# Designing a nanobody against NapD

The target is the chaperone NapD from Gammaproteobacteria.

Target sequence: MAAPTHISSLLVHVRPELLAAVKANLRQLEGLELHQESPQGKLVVVLETEHERHILARIEQINALPGVLNAALVYHELLEAEGDAE

Starting nanobody, numbered sequentially along the chain: QVQLVESGGGLVQAGGSLRLSCAASRRISSFSTMAWFRQAPGKEREFVAKIIVALGLTTYGDSVKGRFTISRDKGKNTVYLQMDSLKPEDTAVYYCAARKHISRGISEEDFDYWGQGTQVTVSS

Predicted starting complex, target first:
Amino acid sequence: MAAPTHISSLLVHVRPELLAAVKANLRQLEGLELHQESPQGKLVVVLETEHERHILARIEQINALPGVLNAALVYHELLEAEGDAE
Amino acid sequence: QVQLVESGGGLVQAGGSLRLSCAASRRISSFSTMAWFRQAPGKEREFVAKIIVALGLTTYGDSVKGRFTISRDKGKNTVYLQMDSLKPEDTAVYYCAARKHISRGISEEDFDYWGQGTQVTVSS
């Protein structure tokens, strides 16, 4: 039985002048989708992880990127196990 | 086995509206992403809209942004495409698609499950 998938959204605030560089570095992270960005440096990032603790590890990785001021978890949900719709 | 069934297609005059539905045989909360694509005769299948099911976050193709709205109702196990201000160039077979994993791609090959499609025809 496969481990349940965790879907999370983060709000990431970056220095606007480094936005392009931060986006390039975010592309290197597995299970990450940059969903939304603003010229003011506000990003909505979606994570897919196999375990809840991996969410924290991803947040640490993102916070360590040059140009990132803050990354915070906004919402977290488990995908349901496979099953037929009734 | 996953089945996706589209409905709500039909003939409509330019400027009109239609609402497409996609019912799934599996709970839609088991997918990361569901999407609508369309294909006009002689053209490649084109991305229309997607929704990250758990989060309700949406993305739209440039040609439909501002006119189409994707939504979901987990209780009815259905994804919708509200199509407003329809144009003759929106004429196509519309397909519902789904995948289990987050992906940066919006191409046909990035989705795992597909419906058989519903025809939308917009007359001038």
């Amino acid at each position: 039985m496969a481990a349940p998938t965790h879907i999370s959204s983060l709000l990431v605030h970056v220095r606007p002048e480094l936005l392009a560089a931060v986006k390039a570095n975010l592309r290197q992270l597995e299970g990450l989708e940059l969903h939304q960005e603003s010229p003011q440096g506000k990003l909505v990032v979606v994570l897919e992880t196999e375990h809840e603790r991996h969410i924290l590890a991803r947040i640490e990785q993102i916070n360590a990127l040059p140009g990132v001021l803050n990354a915070a978890l906004v919402y977290h949900e488990l995908l349901e196990a496979e099953g037929d719709a009734e | 086995q996953v089945q996706l069934v589209e409905s709500g297609g039909g003939l409509v005059q330019a400027g009109g509206s239609l609402r497409l539905s996609c019912a799934a045989s599996r709970r839609i909360s088991s997918f990361s992403t569901m999407a609508w694509f369309r294909q006009a005769p002689g053209k490649e299948r084109e991305f229309v809209a997607k929704i990250i099911v758990a989060l309700g976050l949406t993305t739209y193709g440039d040609s439909v942004k501002g006119r189409f709205t994707i939504s979901r109702d987990k209780g009815k196990n259905t994804v919708y495409l509200q199509m407003d201000s329809l144009k003759p160039e929106d004429t196509a077979v519309y397909y519902c698609a789904a995948r289990k994993h987050i992906s940066r791609g919006i191409s046909e090959e990035d989705f795992d499950y597909w419906g058989q499609g519903t025809q939308v025809t917009v007359s001038s």

All structures and effects described here are computed predictions, not binding measurements.

## 1. K50R

Q: In the starting design, CDR2 residue Lys50 forms a salt bridge with target Glu33. Does K50R improve or worsen predicted binding?

A: It worsens it greatly, and no reliable complex emerges. Arginine keeps the charge, so its bulkier tip may be the problem. The start remains the working design.

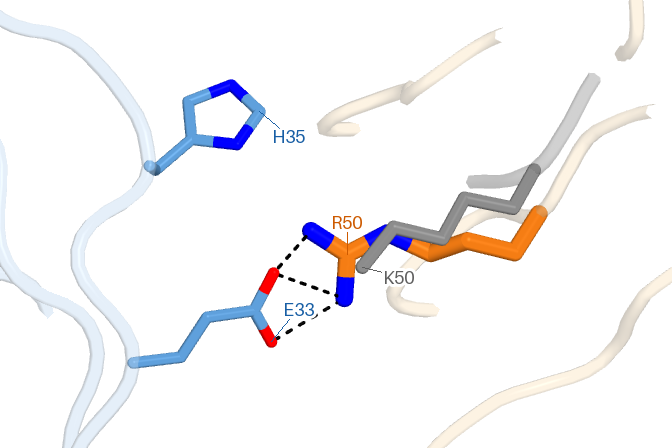
K50R near target Glu33 and His35, with the old side chain gray, the new one orange and target residues blue. Only one of the repeated predictions is pictured each time, with dashes for its possible hydrogen bonds; the text goes by what most predictions agree on, which may be fewer bonds.

## 2. S32A, L57Y and K100R

Q: Ser32 (CDR1) grazes target Ile7 and Leu79, Leu57 (CDR2) rests on target His35, and Lys100 (CDR3) pairs with target Glu82. Is predicted binding lower or higher after S32A, L57Y and K100R?

A: Higher, and this becomes the working design. Tyr57 spreads across target Ser9, His35, Val44 and Val46, hydrogen-bonding to Ser9. Arg100 keeps the salt bridge and adds a hydrogen bond to the target's Glu80 backbone, while Ala32 remains peripheral. Broader coverage plausibly helps, though no replacement is isolated.

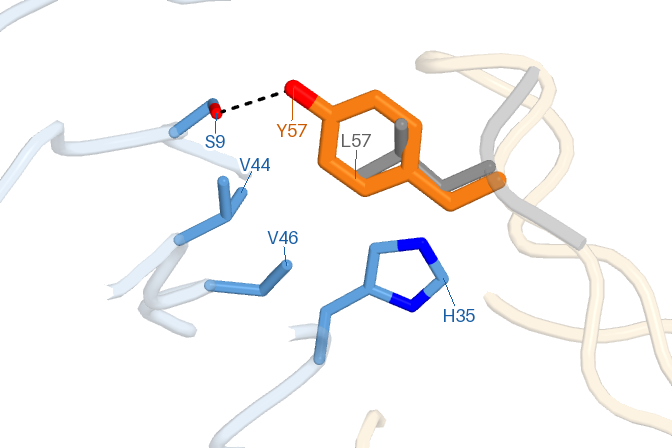
L57Y with target Ser9, His35, Val44 and Val46.

## 3. R100N

Q: Arg100 engages target Glu82 and the Glu80 backbone. Would an R100N design be expected to outbind the working design?

A: Probably not; they come out even, and Arg100 stays. Asn100 only brushes target Glu48, but nanobody Arg26 gains contact with Glu82, perhaps compensating. Positive charge at 100 appears dispensable.

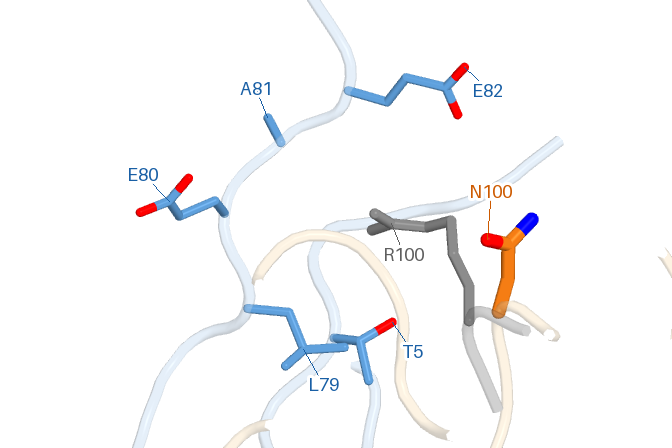
R100N with target Thr5 and Leu79 through Glu82.

## 4. S103P

Q: Ser103 in CDR3 makes no lasting contact with the target. Does S103P help or hurt modelled binding?

A: It helps, and Pro103 joins the working design. Proline makes no lasting contact either. Nanobody Arg26 gains contact with target Glu82, while Ile102 leaves target Val46 and Ser29 loses a hydrogen bond to target Glu80. These shifts do not explain the gain; proline may stiffen CDR3 in a useful shape.

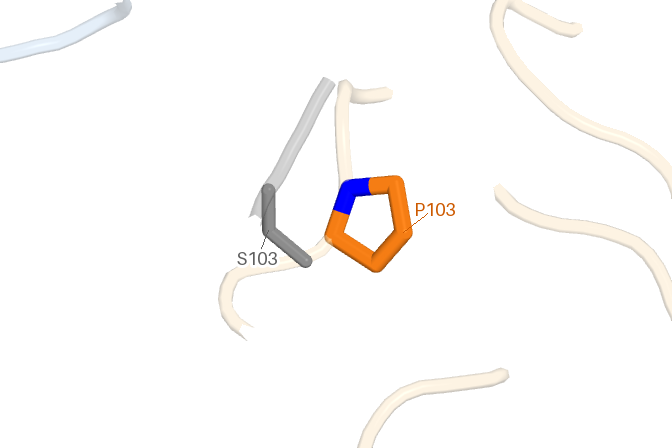
S103P, with no target residue near enough to draw.

## 5. I52E and L55T

Q: In CDR2, Ile52 sits against target Val46, and Leu55 against target Ile7, Ser9, Val46 and Tyr75. Does predicted binding fall or rise with I52E and L55T?

A: It falls sharply, leaving the nanobody without a dependable placement, and both are discarded. A charge and a shorter, polar side chain probably suit these largely hydrophobic strands poorly.

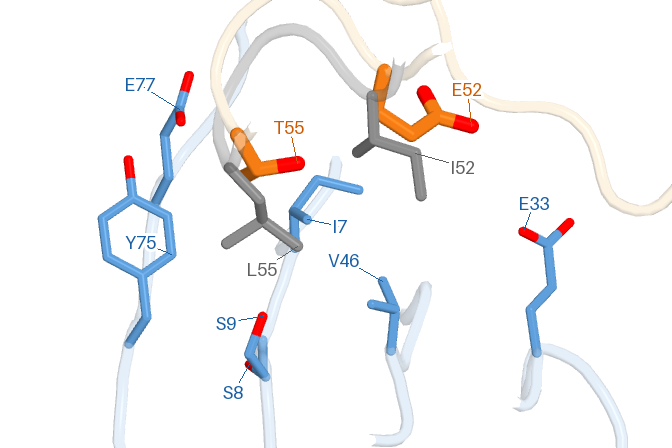
I52E and L55T with target Ile7, Ser9, Glu33, Val46 and Tyr75 among the residues drawn.

## 6. I52M, L55T and H101F

Q: Ile52 and Leu55 cover the patch around target Val46, while His101 (CDR3) hydrogen-bonds to target Glu48. Would a design with I52M, L55T and H101F beat the working design in predicted binding?

A: Probably not; it falls far short and is dropped. No convincing complex forms. Phenylalanine cannot supply histidine's hydrogen bond, methionine changes the shape at 52, and threonine offers less nonpolar surface. Any of these could be responsible.

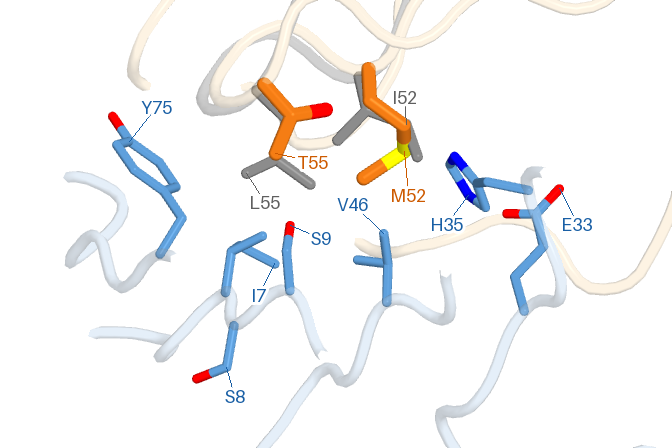
I52M and L55T near target Ile7, Ser9, Val46 and Tyr75.

## 7. S29A

Q: Ser29 in CDR1 lies against target Glu80, their backbones hydrogen-bonded. Does S29A improve or worsen computed binding?

A: Neither; it looks neutral, and Ser29 stays for now. Ala29 preserves both interactions, presumably because a backbone hydrogen bond needs no side-chain hydroxyl.

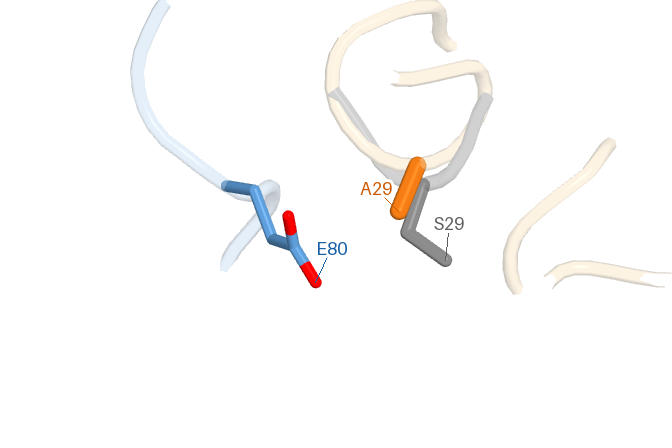
S29A beside target Glu80.

## 8. I52L

Q: Nanobody Ile52 contacts target Val46. Is predicted binding lower or higher after I52L alone?

A: Much lower, so Ile52 stays. Leucine still touches Val46, and nanobody Ile102 regains contact there, but Ser30, Leu55 and Ile102 lose their contacts with target Glu80, Ser9 and Ile7, respectively. The isomers differ in branching, which suggests that this position needs a precise shape as well as hydrophobicity.

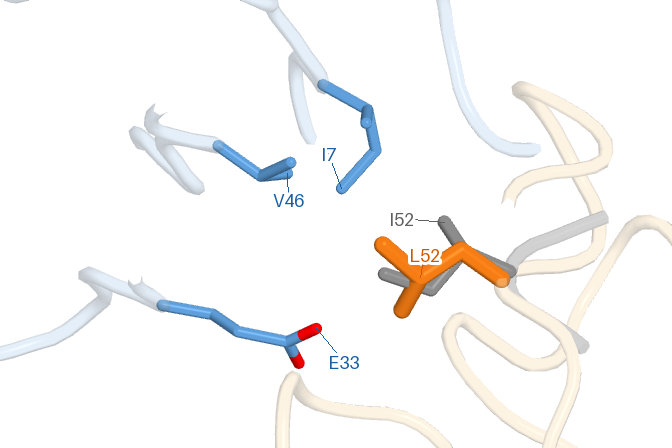
I52L with target Ile7, Glu33 and Val46.

## 9. F31L, I52Q and T59I

Q: Phe31 (CDR1) skims target Leu79, Ile52 meets target Val46, and Thr59 (CDR2) lightly touches target Glu33 and His35. If built, would a design with F31L, I52Q and T59I be expected to bind better than the working design?

A: Probably not; it does far worse, has no trustworthy binding position and is set aside. Polar glutamine is a natural suspect given the sensitivity of position 52, but the other replacements may contribute.

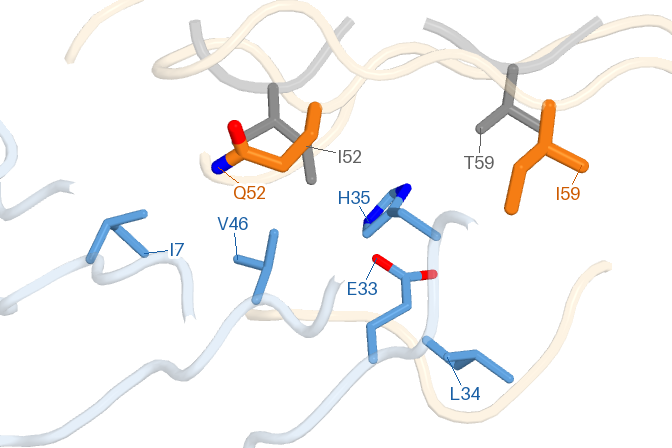
I52Q and T59I with target Ile7, Glu33, Leu34, His35 and Val46.

## 10. R27P, F31Y and Y57D

Q: Arg27 (CDR1) forms a salt bridge with target Glu80, Phe31 grazes target Leu79, and Tyr57 covers target Ser9, His35, Val44 and Val46. Do R27P, F31Y and Y57D strengthen or weaken predicted binding?

A: They weaken it severely, and none is kept. The complex is too uncertain to read. Proline cannot form the salt bridge, and aspartate puts a charge where a ring met valines; both may matter.

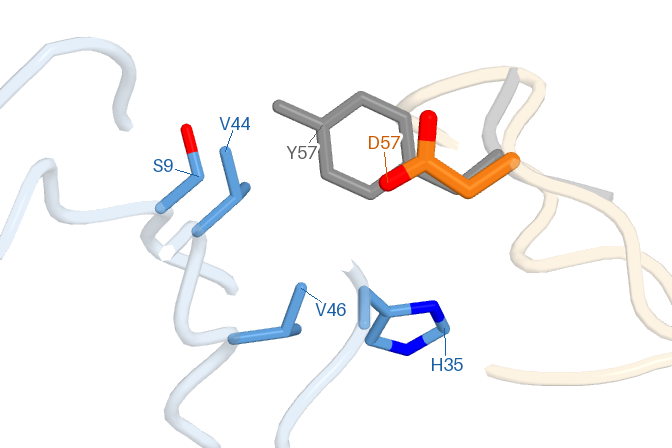
Y57D with target Ser9, His35, Val44 and Val46.

## 11. R27F, Y57I and T59N

Q: Arg27 pairs with target Glu80, Tyr57 hydrogen-bonds to target Ser9, and Thr59 brushes target Glu33 and His35. Is modelled binding lower or higher after R27F, Y57I and T59N?

A: Far lower, with no credible docking, so the working design stands. Hydrophobic substitutes supply neither arginine's charge nor tyrosine's hydroxyl, a possible explanation that leaves the role of T59N open.

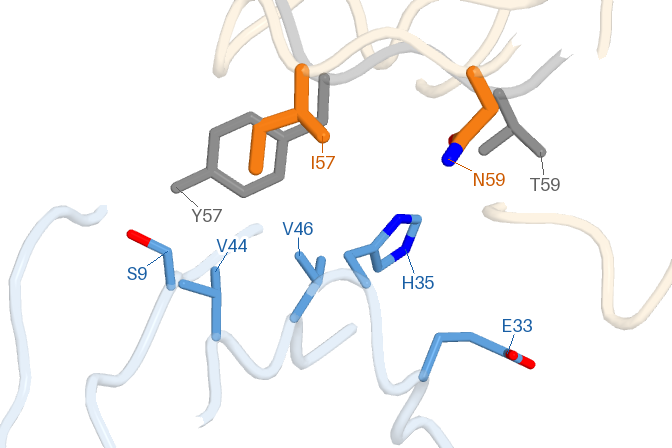
Y57I and T59N with target Ser9, Glu33, His35, Val44 and Val46.

## 12. S29A and A54V

Q: Ser29 bonds to the target's Glu80 backbone, and Ala54 (CDR2) touches target Ile7 and Glu77. Would a design with S29A and A54V be predicted to outbind the working design?

A: Most likely, yes, and both are carried forward. Ala29 keeps the backbone bond, and Val54 additionally reaches target Leu79. Because S29A alone was neutral, valine's extra hydrophobic contact probably supplies the gain. It comes even though nanobody Leu55 loses target Ser9 and Tyr75, and framework Lys74 loses its salt bridge with target Glu77.

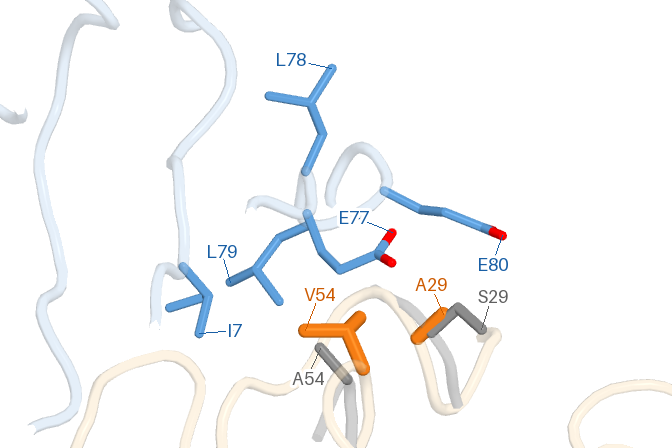
A54V and S29A with target Ile7 and Glu77 through Glu80.

## 13. A29S, A32S and R100E

Q: Ala29 adjoins target Glu80, Ala32 skims target Ile7 and Leu79, and Arg100 pairs with target Glu82. Do A29S, A32S and R100E improve or worsen predicted binding?

A: They worsen it and are not kept. Ser29 retains the backbone bond and Ser32 grazes only Leu79, while Glu100 brings a negative charge close to Glu82. Since neutral asparagine was tolerated at 100, repulsion is a likelier cause than the missing salt bridge, though it is not isolated here.

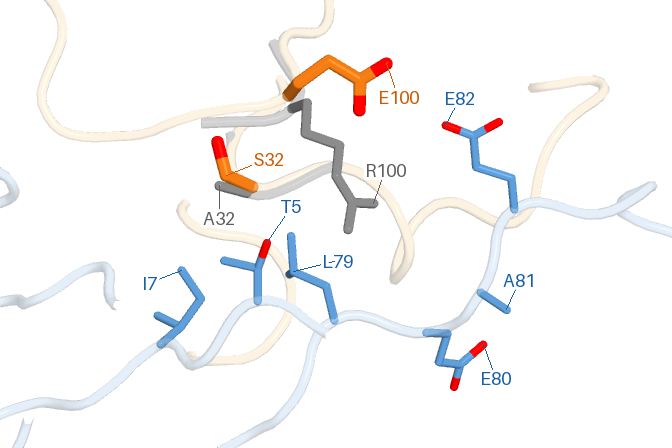
R100E and A32S with target Thr5, Ile7 and Leu79 through Glu82.

## 14. R26P, S30L and L55F

Q: In CDR1, Arg26 forms a salt bridge and a hydrogen bond with target Glu82, and Ser30 touches target Glu80; Leu55 rests on target Ile7 and Val46. Does expected binding fall or rise with R26P, S30L and L55F?

A: It falls, and the working design is unchanged. Pro26 contacts target Ala85 instead, and Leu30 only skims that loop. Phe55 touches target Ile7, Ser8, Ser9, Tyr75 and Glu77 but not Val46, while nanobody Val54 loses target Leu79. The ring's wider reach apparently does not offset the losses.

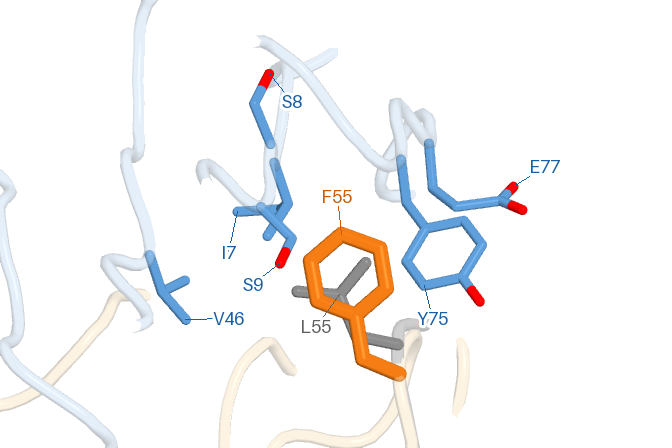
L55F with target Ile7, Ser8, Ser9, Val46, Tyr75 and Glu77.

## 15. R27V

Q: Arg27 lies against target Glu80 and Ala85, forming a salt bridge with the former. Would an R27V design beat the working design in computed binding?

A: Probably not; it falls short, so Arg27 stays. Val27 has no persistent target contact. Nanobody Arg26 also loses its salt bridge with Glu82, and Ala29 its packing against Glu80, suggesting that Arg27 helps hold CDR1 against this acidic loop.

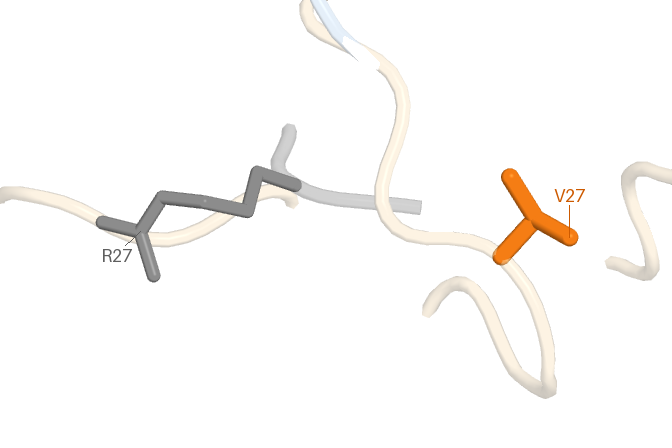
R27V, with the old nanobody laid onto the new pose and no target residue near enough to draw.

## 16. K50N and R100E

Q: Nanobody Lys50 and Arg100 form salt bridges with target Glu33 and Glu82, respectively. Do K50N and R100E help or hurt predicted binding?

A: They hurt it greatly and are discarded. Asn50 makes no lasting contact, Glu100 sits near the like-charged Glu82, and nanobody Arg27 loses its salt bridge with target Glu80. The drop exceeds that of design 13, which also carried R100E, hinting that Lys50 matters in its own right.

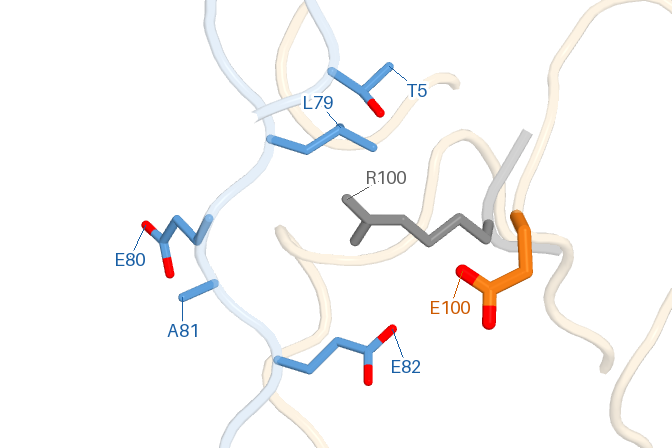
R100E with target Thr5 and Leu79 through Glu82.

## 17. R26N and Y57L

Q: Arg26 engages target Glu82, and Tyr57 spans target Ser9, His35, Val44 and Val46. Is predicted binding lower or higher after R26N and Y57L?

A: Much lower, and neither is kept. Asn26 merely brushes target Glu86, Leu57 retains only His35, and nanobody Arg100 loses its bond to the target's Glu80 backbone. Weakening the contacts on both the loop and the strands probably explains the drop.

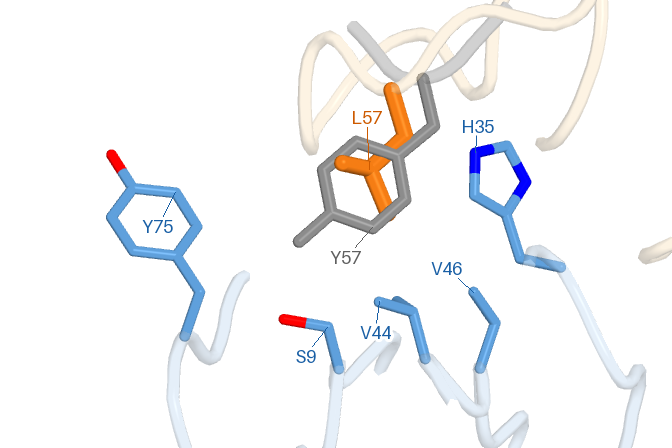
Y57L with target Ser9, His35, Val44, Val46 and Tyr75.

## What NapD wants from a binder

The best design is design 12, carrying S29A, S32A, A54V, L57Y, K100R and S103P. It is predicted to bind far better than the start, with moderate confidence in its interface.

Final sequence: QVQLVESGGGLVQAGGSLRLSCAASRRIASFATMAWFRQAPGKEREFVAKIIVVLGYTTYGDSVKGRFTISRDKGKNTVYLQMDSLKPEDTAVYYCAARRHIPRGISEEDFDYWGQGTQVTVSS

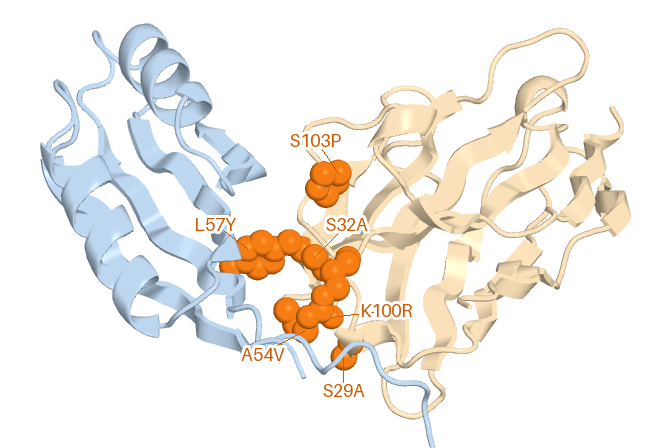
The final complex, with the target pale blue, the nanobody pale orange and side chains that differ from the start as orange spheres.

The predictions favor closely fitted hydrophobic side chains against the target's strands. Nanobody Ile52 and Leu55 meet target Val46, Val54 reaches target Ile7 and the neighboring Leu79, and Tyr57 offers a broad ring with a hydroxyl for target Ser9.

They also favor positive or hydrogen-bonding partners for the target's glutamates: Lys50 for Glu33, Arg27 for Glu80, Arg26 for Glu82, and His101 and the Ile102 backbone for Glu48. Position 100 accepts arginine or asparagine, position 29 bonds through its backbone as serine or alanine, and proline is favored at 103.

The changes to avoid, by these predictions, are negative charge near target Glu82, loss of Arg27, and combinations that remove Tyr57 or Leu55. Even the conservative replacements K50R and I52L fare very poorly, so shape appears to matter alongside charge and hydrophobicity.